Scientist: The target is the twitching motility protein PilT from Clostridia, possibly just one domain of it. The site is a short helix running through a loop into a strand, and the binder is a nanobody.

Target sequence: MVKLISGKMGSGKTKRIIQLANEAMEKSAGHVVFIDDDKRHMYDLKHDLRFISMADYPVTSISEFLGFVCGVISNDYDIEHIFIDGLCKVMDCKVTQTPEFVSKLEEISKRYDISFIATISCDELPSELDGYLI

Starting nanobody: QVQLVESGGGLVQAGGSLRLSCAASGYTFSIDLYGWYRQAPGKERELVAGIDTGNGKTYYADSVKGRFTISRDNAKNTVYLQMNSLKPEDTAVYYCAALQARYANSRYWGQGTQVTVSS

Here is the predicted structure of the unmutated complex.
């Protein structure tokens, strides 16, 4: 499944996704991955999940980020949950481009049985994505 | 493995200053972040200050912002916490932490150093 947390910058999205990641660590038999471009959140996450800082990699597009995510998955078949904080920021894209990416995540989620939760900073979420909101 | 040794704690009067040191040894080049946490009796351990080893960016809890300064000497593998304008509420055991994202998000702790601020 794919779920989204949307709202303006400072609306508490990062706090919510960090709490969900820590809760998943408590319940999950498989591995948890947390993707962000800001290492600061490592201080708030449990030590037994994998944290990935996108600032460490030359990823600057939707297709590059999709390839990156597939690479993470191909290296670890025990992943149950992937959390992505700041989806547009890690992909360097506009909010209007996110429906295409979310469609690709749904395909990956079904194929590999991986749960995705991502945050999107925006004033108005594309209406195609309303069904993913939590 | 990473070993962390804190020093510099002690008793100080309110309004005073202390400088904590954390000497890191072992496999330290893969450390992404260093941090200082504190734990007062009966409370959970909380982040006080942090520093990114790659870009030098610093982070502070609101309760210490403007009073505490984290810094790092790369050549000595040592992290410092300069604590100014100390308050009785700052009384706690202070722990140095080192965080790695590269290997299953490992977190290493020192043994802690007591800081006591008397009124």
């Amino acid at each position: 499944m794919v779920k989204l947390i949307s709202g303006k910058m400072g609306s508490g999205k990062t706090k919510r996704i960090i709490q969900l990641a820590n809760e998943a660590m408590e319940k999950s038999a498989g591995h948890v991955v947390f993707i962000d471009d800001d290492k600061r959140h490592m201080y708030d996450l449990k030590h037994d999940l994998r944290f990935i800082s996108m600032a460490d990699y030359p990823v600057t597009s939707i297709s590059e980020f999709l390839g990156f995510v597939c690479g993470v998955i191909s290296n670890d078949y025990d992943i149950e949950h992937i959390f992505i904080d700041g989806l547009c920021k890690v992909m360097d894209c506009k909010v209007t481009q996110t429906p295409e990416f979310v469609s690709k995540l749904e395909e990956i989620s079904k194929r590999y049985d991986i749960s995705f939760i991502a945050t999107i900073s925006c004033d108005e979420l594309p209406s195609e994505l309303d069904g993913y909101l939590i | 493995q990473v070993q962390l040794v804190e020093s510099g704690g002690g008793l100080v009067q309110a309004g005073g200053s202390l400088r904590l040191s954390c000497a890191a040894s072992g496999y330290t080049f893969s450390i992404d972040l260093y941090g200082w946490y504190r734990q007062a009796p009966g409370k959970e351990r909380e982040l006080v200050a942090g520093i990114d080893t790659g870009n030098g960016k610093t982070y502070y809890a609101d309760s210490v912002k403007g009073r505490f300064t984290i810094s790092r000497d790369n050549a000595k593998n040592t992290v410092y916490l300069q604590m100014n304008s100390l308050k009785p509420e700052d009384t706690a055991v202070y722990y140095c932490a080192a965080l790695q994202a590269r290997y299953a998000n490992s977190r290493y702790w020192g043994q802690g150093t007591q800081v006591t601020v008397s009124s």

Colleague: Every structure and outcome here is a computational prediction, not an assay result. Numbering runs sequentially along each chain. Each step modifies the current lead, initially this nanobody.

Scientist: Say we put Tyr34Phe, Gln100Ile and Arg107Trp into the binder. Gain, loss, or no real change?

Colleague: A predicted loss. In CDR3, Arg107 hydrogen-bonds to the backbone of target Met42 and Leu45. Tryptophan instead rests against target Met42, Tyr43 and His47, and the pose shifts. Binder position 34 keeps its backbone bond, and 100 has little contact to lose. The missing hydrogen bonds may matter, but no swap is isolated.

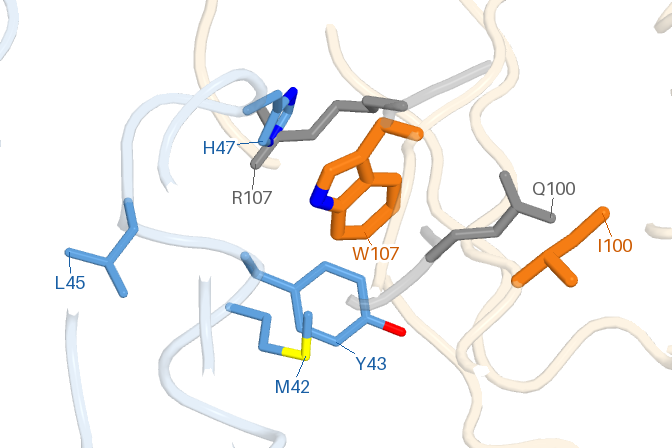
Arg107Trp and Gln100Ile, old side chains gray and new orange, with target Met42, Tyr43, Leu45 and His47 in blue. These views use one predicted model apiece and draw its polar contacts as dashes; a bond that most other predictions lack is treated as absent in the text.

Scientist: Is the Asp32Met, Leu33Tyr variant predicted to bind more strongly?

Colleague: No, far more weakly. In CDR1, Asp32 forms a salt bridge with target Lys39, while Leu33 nestles against target Lys39, Met42 and Tyr43. Methionine removes the charge and tyrosine adds bulk, but the variant has no reliable pose to show which matters.

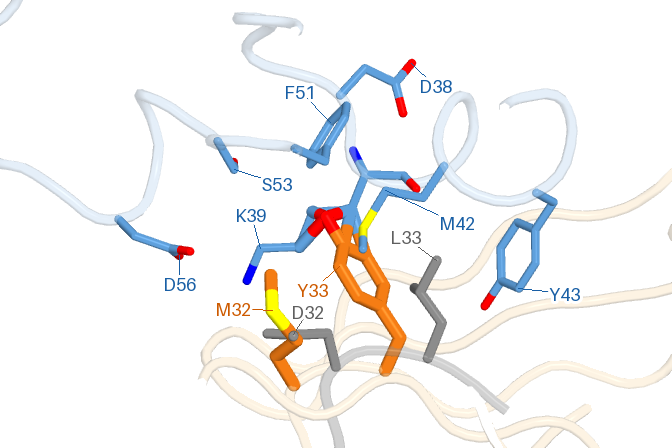
Leu33Tyr and Asp32Met with target Lys39, Met42 and Tyr43.

Scientist: Leu99Phe would impair recognition of the target. True?

Colleague: Not true; predicted recognition stays steady. This CDR3 leucine touches target Met42 and Tyr43. Phenylalanine keeps only Tyr43, and binder Arg107 loses its bond to Met42. The ring seems tolerated, but it isn't carried forward.

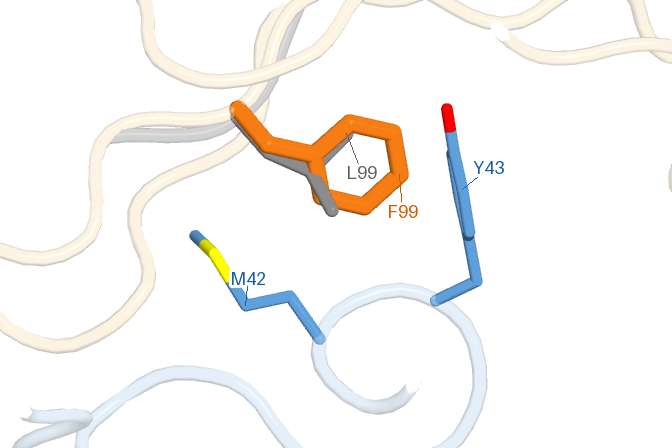
Leu99Phe with target Met42 and Tyr43.

Scientist: Suppose we introduce Ala101Leu in CDR3. Gain, loss, or neither?

Colleague: No real change is predicted. Leucine keeps alanine's contacts with target Met42 and Phe51 and also reaches Lys39. That lysine gains a salt bridge to binder Asp52 but loses packing with binder Asp32. These may offset each other, and alanine stays.

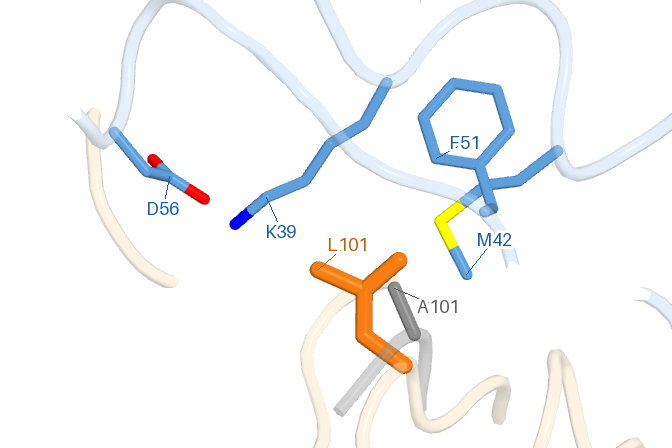
Ala101Leu with target Lys39, Met42 and Phe51.

Scientist: Should Asp32Glu, Tyr59Phe and Arg107Trp together bind more strongly?

Colleague: No, predicted binding is much weaker. Binder Glu32 preserves the salt bridge but loses its packing, while Phe59 in CDR2 still lies against target Arg40 and Tyr43. Binder Trp107 again gives up arginine's hydrogen bonds, making it a suspect, though the cause could be shared.

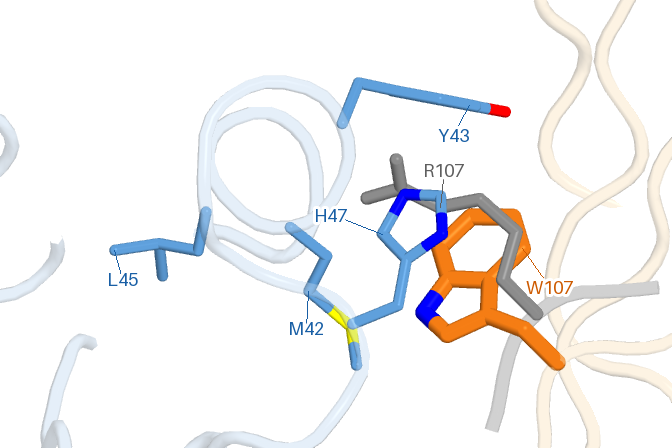
Arg107Trp with target Met42, Tyr43, Leu45 and His47.

Scientist: Gly50Val with Ala104Ser would impair recognition. True?

Colleague: True, and severely, according to the prediction. Gly50 in CDR2 grazes target Tyr43, and Ala104 in CDR3 skims target His47, Asp48 and Leu49. Larger side chains might crowd these spots, but no dependable pose emerges to confirm that.

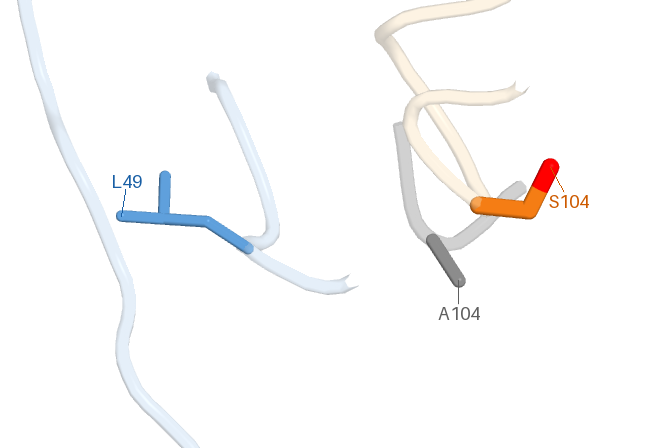
Ala104Ser with target Leu49.

Scientist: Say we make Leu33Tyr alone. Which way does binding go?

Colleague: It is predicted to fall. Tyrosine trades leucine's contact with target Met42 for Arg40, and the binder shifts. Despite some new contacts, binder Asp32 loses its salt bridge, and binder Tyr34 and Leu47 lose their hold on target Tyr43. The ring probably fits poorly in leucine's space.

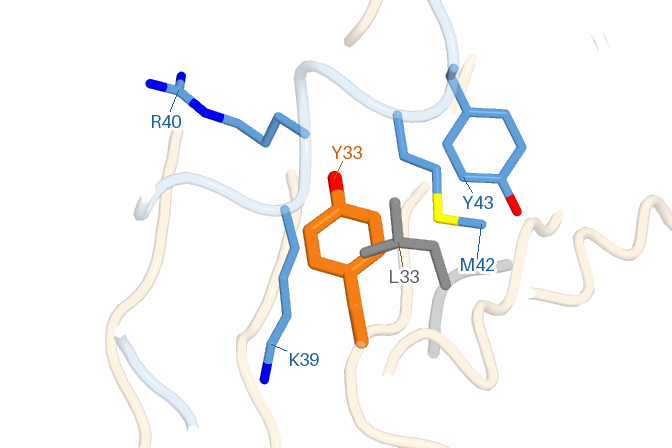
Leu33Tyr with target Lys39, Arg40, Met42 and Tyr43.

Scientist: Is a variant with Asp32Lys, Leu33Tyr and Tyr34Phe expected to bind more strongly?

Colleague: No, far more weakly, and it cannot be placed with confidence. It includes the unfavorable tyrosine at 33 and turns the acidic partner of target Lys39 positive, which plausibly adds repulsion.

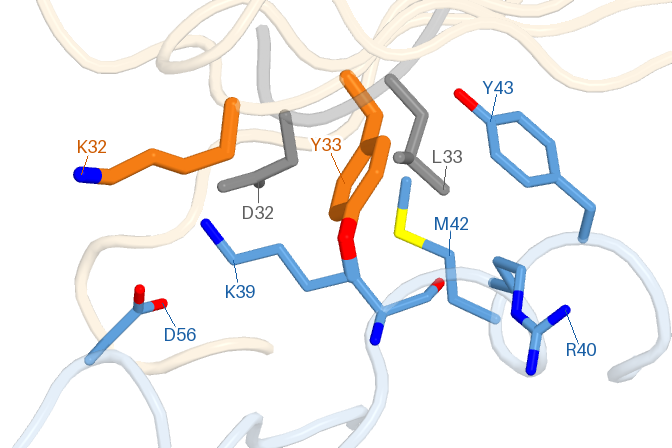
Leu33Tyr and Asp32Lys with target Lys39, Tyr43 and Asp56.

Scientist: Would Gly35Ser, Gly50Arg and Tyr59Phe impair recognition?

Colleague: Yes, predicted recognition drops sharply. Both binder glycines lie at the edge of target Tyr43, which binder Tyr59 leans on. Giving them side chains may obstruct that tyrosine, although the new arrangement is too uncertain to tell.

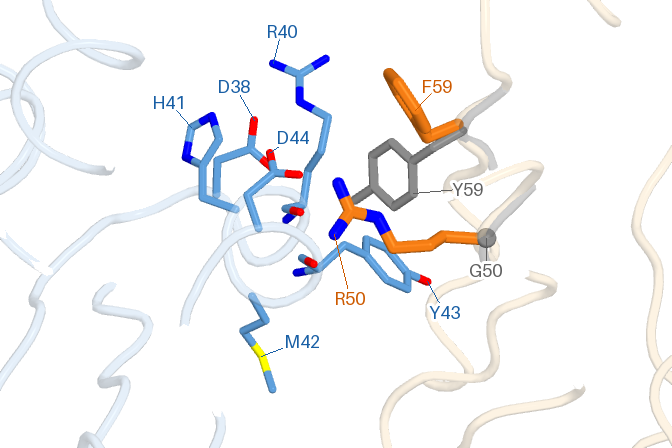
Gly50Arg and Tyr59Phe, laid onto the earlier design's pose, with target Arg40, Tyr43 and Asp44.

Scientist: Imagine Asp32Asn, Leu33Asp and Ala104Phe. Gain, loss, or no real change?

Colleague: A large predicted loss, with no trustworthy pose. Asparagine cannot form the salt bridge to target Lys39, and aspartate puts charge where leucine meets target Met42 and Tyr43. Either could hurt, as could the bulk at binder position 104.

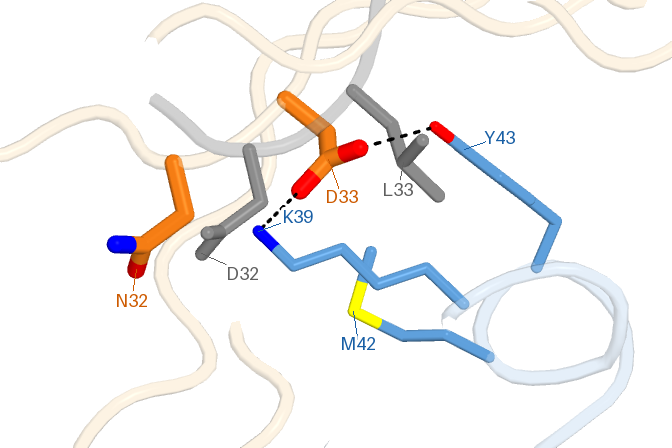
Leu33Asp and Asp32Asn with target Lys39, Met42 and Tyr43.

Scientist: Are Asp32Pro, Gly35Ala and Ala101Val predicted to strengthen binding?

Colleague: No, to weaken it greatly. Proline removes the charge facing target Lys39 and constrains CDR1, while the other swaps add bulk near target Tyr43 and Met42. Without a settled pose, the cause stays open.

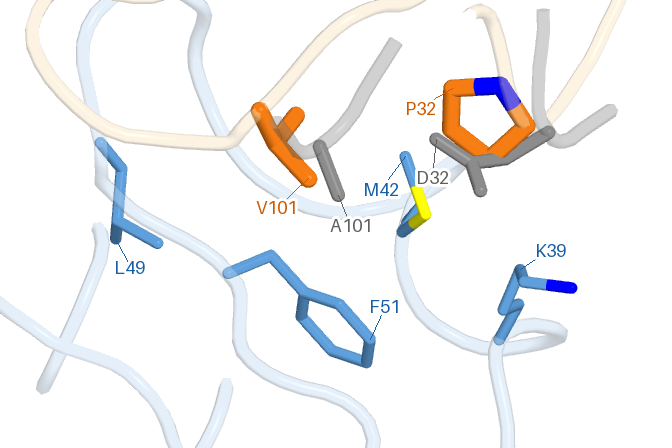
Ala101Val and Asp32Pro with target Lys39, Met42 and Phe51.

Scientist: Tyr59Asp plus Ala101Trp would impair recognition. True?

Colleague: True, heavily so in the prediction. Aspartate removes the ring lying against target Arg40 and Tyr43. Tryptophan may be too big beside target Met42 and Phe51, even though leucine fits. No credible pose is available to check either idea.

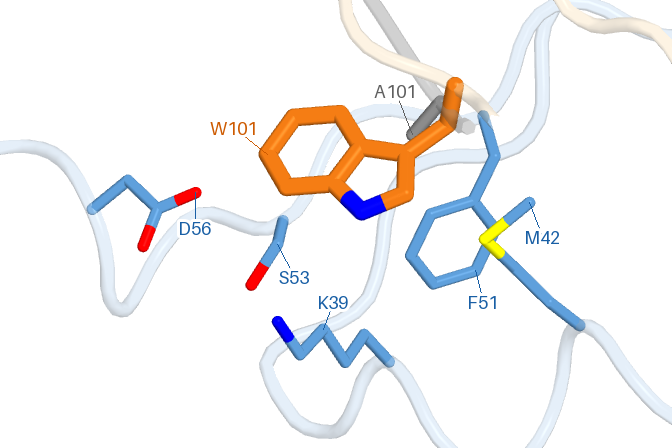
Ala101Trp with target Lys39, Met42 and Phe51.

Scientist: Say we engineer in Ala104Gly. Gain, loss, or neither?

Colleague: A predicted gain, and it becomes the current lead. Where alanine only brushes the target, glycine makes a backbone-to-backbone hydrogen bond with target Asp48. Losing the methyl group probably lets CDR3 settle against the strand. Binder Asp32 also no longer sits near the like-charged target Asp56.

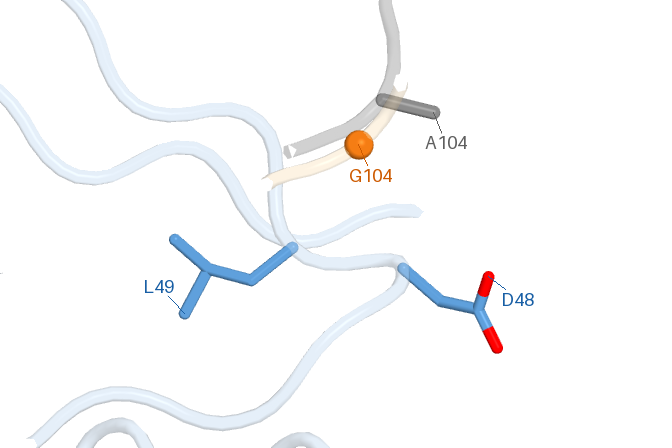
Ala104Gly with target Asp48 and Leu49.

Scientist: Does adding Gly54Ser, Asn105Ile and Arg107Tyr give stronger predicted binding?

Colleague: Yes, and all three join the current lead. Binder Ile105 gives up asparagine's hydrogen bonds to the backbone of target Met42, Leu45 and Lys46, but extends its packing from Met42 to Leu45 and Phe51. Its backbone pairs with target Asp48 and Leu49, while binder Gly104 loses its bond.

Binder Tyr107 keeps the bonds arginine makes in the preceding lead, to the backbone of target Met42, Tyr43 and Leu45, and rests against His47. Ser54 in CDR2 merely grazes target Lys39. Covering the hydrophobic patch looks helpful, though the credit can't be divided.

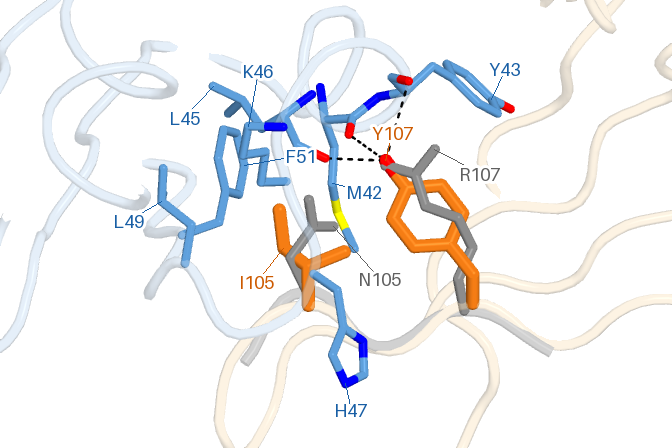
Asn105Ile and Arg107Tyr with target Met42, Leu45, His47 and Phe51.

Scientist: Ala101Asn with Tyr103Arg would impair recognition. True?

Colleague: Not true; predicted recognition improves, and both enter the current lead. Binder Asn101 keeps the contact with target Met42 and adds a hydrogen bond to the backbone of Phe51. Binder position 103, previously without a lasting contact, now brings a positive charge near target Arg50. That hardly explains a gain, so the new bond is the likelier cause, though neither swap appears alone.

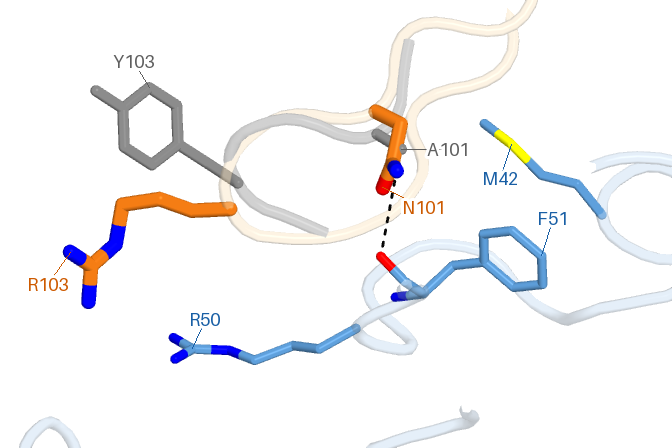
Ala101Asn and Tyr103Arg with target Met42, Arg50 and Phe51.

Scientist: Suppose we add Leu33Val, Ile51Phe and Leu99Pro. Gain, loss, or no real change?

Colleague: A large predicted loss, leaving the pose unresolved. Both binder leucines contact target Met42 and Tyr43, and the backbone of Ile51 in CDR2 bonds to that tyrosine. Changing them together may dismantle its pocket.

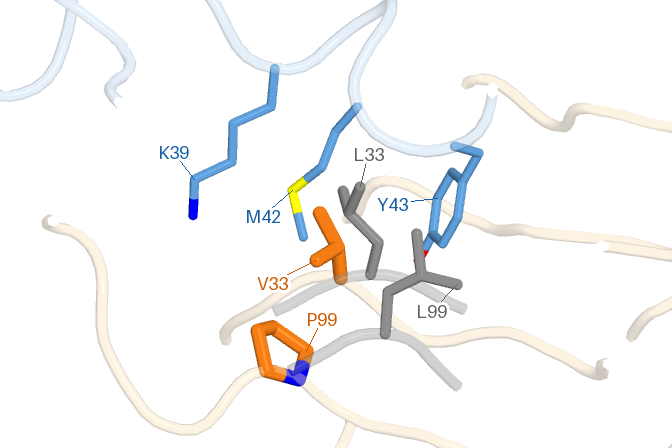
Leu33Val and Leu99Pro with target Lys39, Met42 and Tyr43.

Scientist: Is the Thr28Ile variant predicted to bind more strongly?

Colleague: No, it appears comparable. Neither side chain at this CDR1 position consistently reaches the target, so threonine stays.

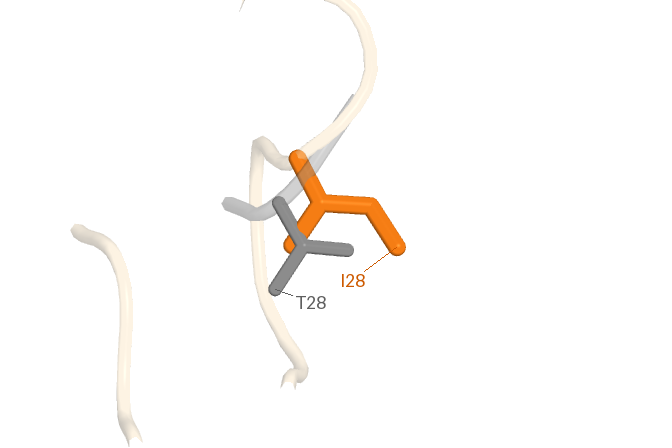
Thr28Ile, with no target residue close enough to draw.

Scientist: Which design comes out best overall?

Colleague: The one carrying Gly54Ser, Ala101Asn, Tyr103Arg, Ala104Gly, Asn105Ile and Arg107Tyr. It is predicted to bind far better than the start, with a confidently modelled interface.

Its sequence: QVQLVESGGGLVQAGGSLRLSCAASGYTFSIDLYGWYRQAPGKERELVAGIDTSNGKTYYADSVKGRFTISRDNAKNTVYLQMNSLKPEDTAVYYCAALQNRRGISYYWGQGTQVTVSS

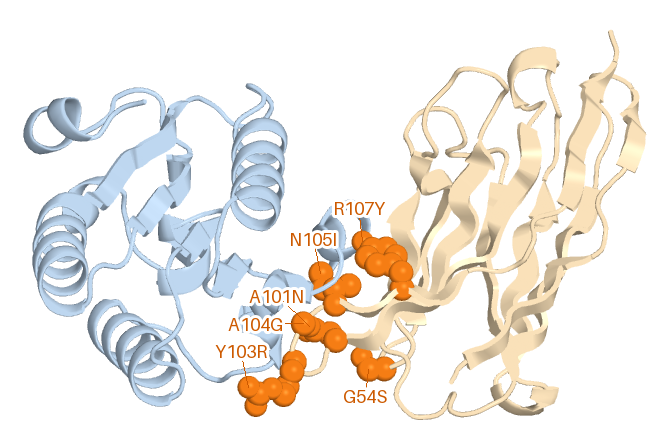
The final complex, target pale blue and binder pale orange, with side chains that differ from the start as orange spheres.

Scientist: So what does this target want from a binder?

Colleague: The predictions favor a snug pocket for target Tyr43, lined by binder Leu33, Tyr37, Leu47, Tyr59 and Leu99, with backbone hydrogen bonds from positions 34 and 51. Nearby charges are complementary: binder Asp32 and Asp52 meet target Lys39, and binder Lys57 meets target Asp38.

The gains center on CDR3, along the target's loop and strand. Glycine is favored at 104. Within combined swaps, so are hydrophobic isoleucine at 105 and side chains that bond to the target's backbone, asparagine at 101 and tyrosine at 107.

The predictions disfavor tyrosine at binder position 33. Less certainly, because those swaps come in groups, they argue against replacing Asp32, enlarging Gly35 or Gly50, or putting tryptophan at 107.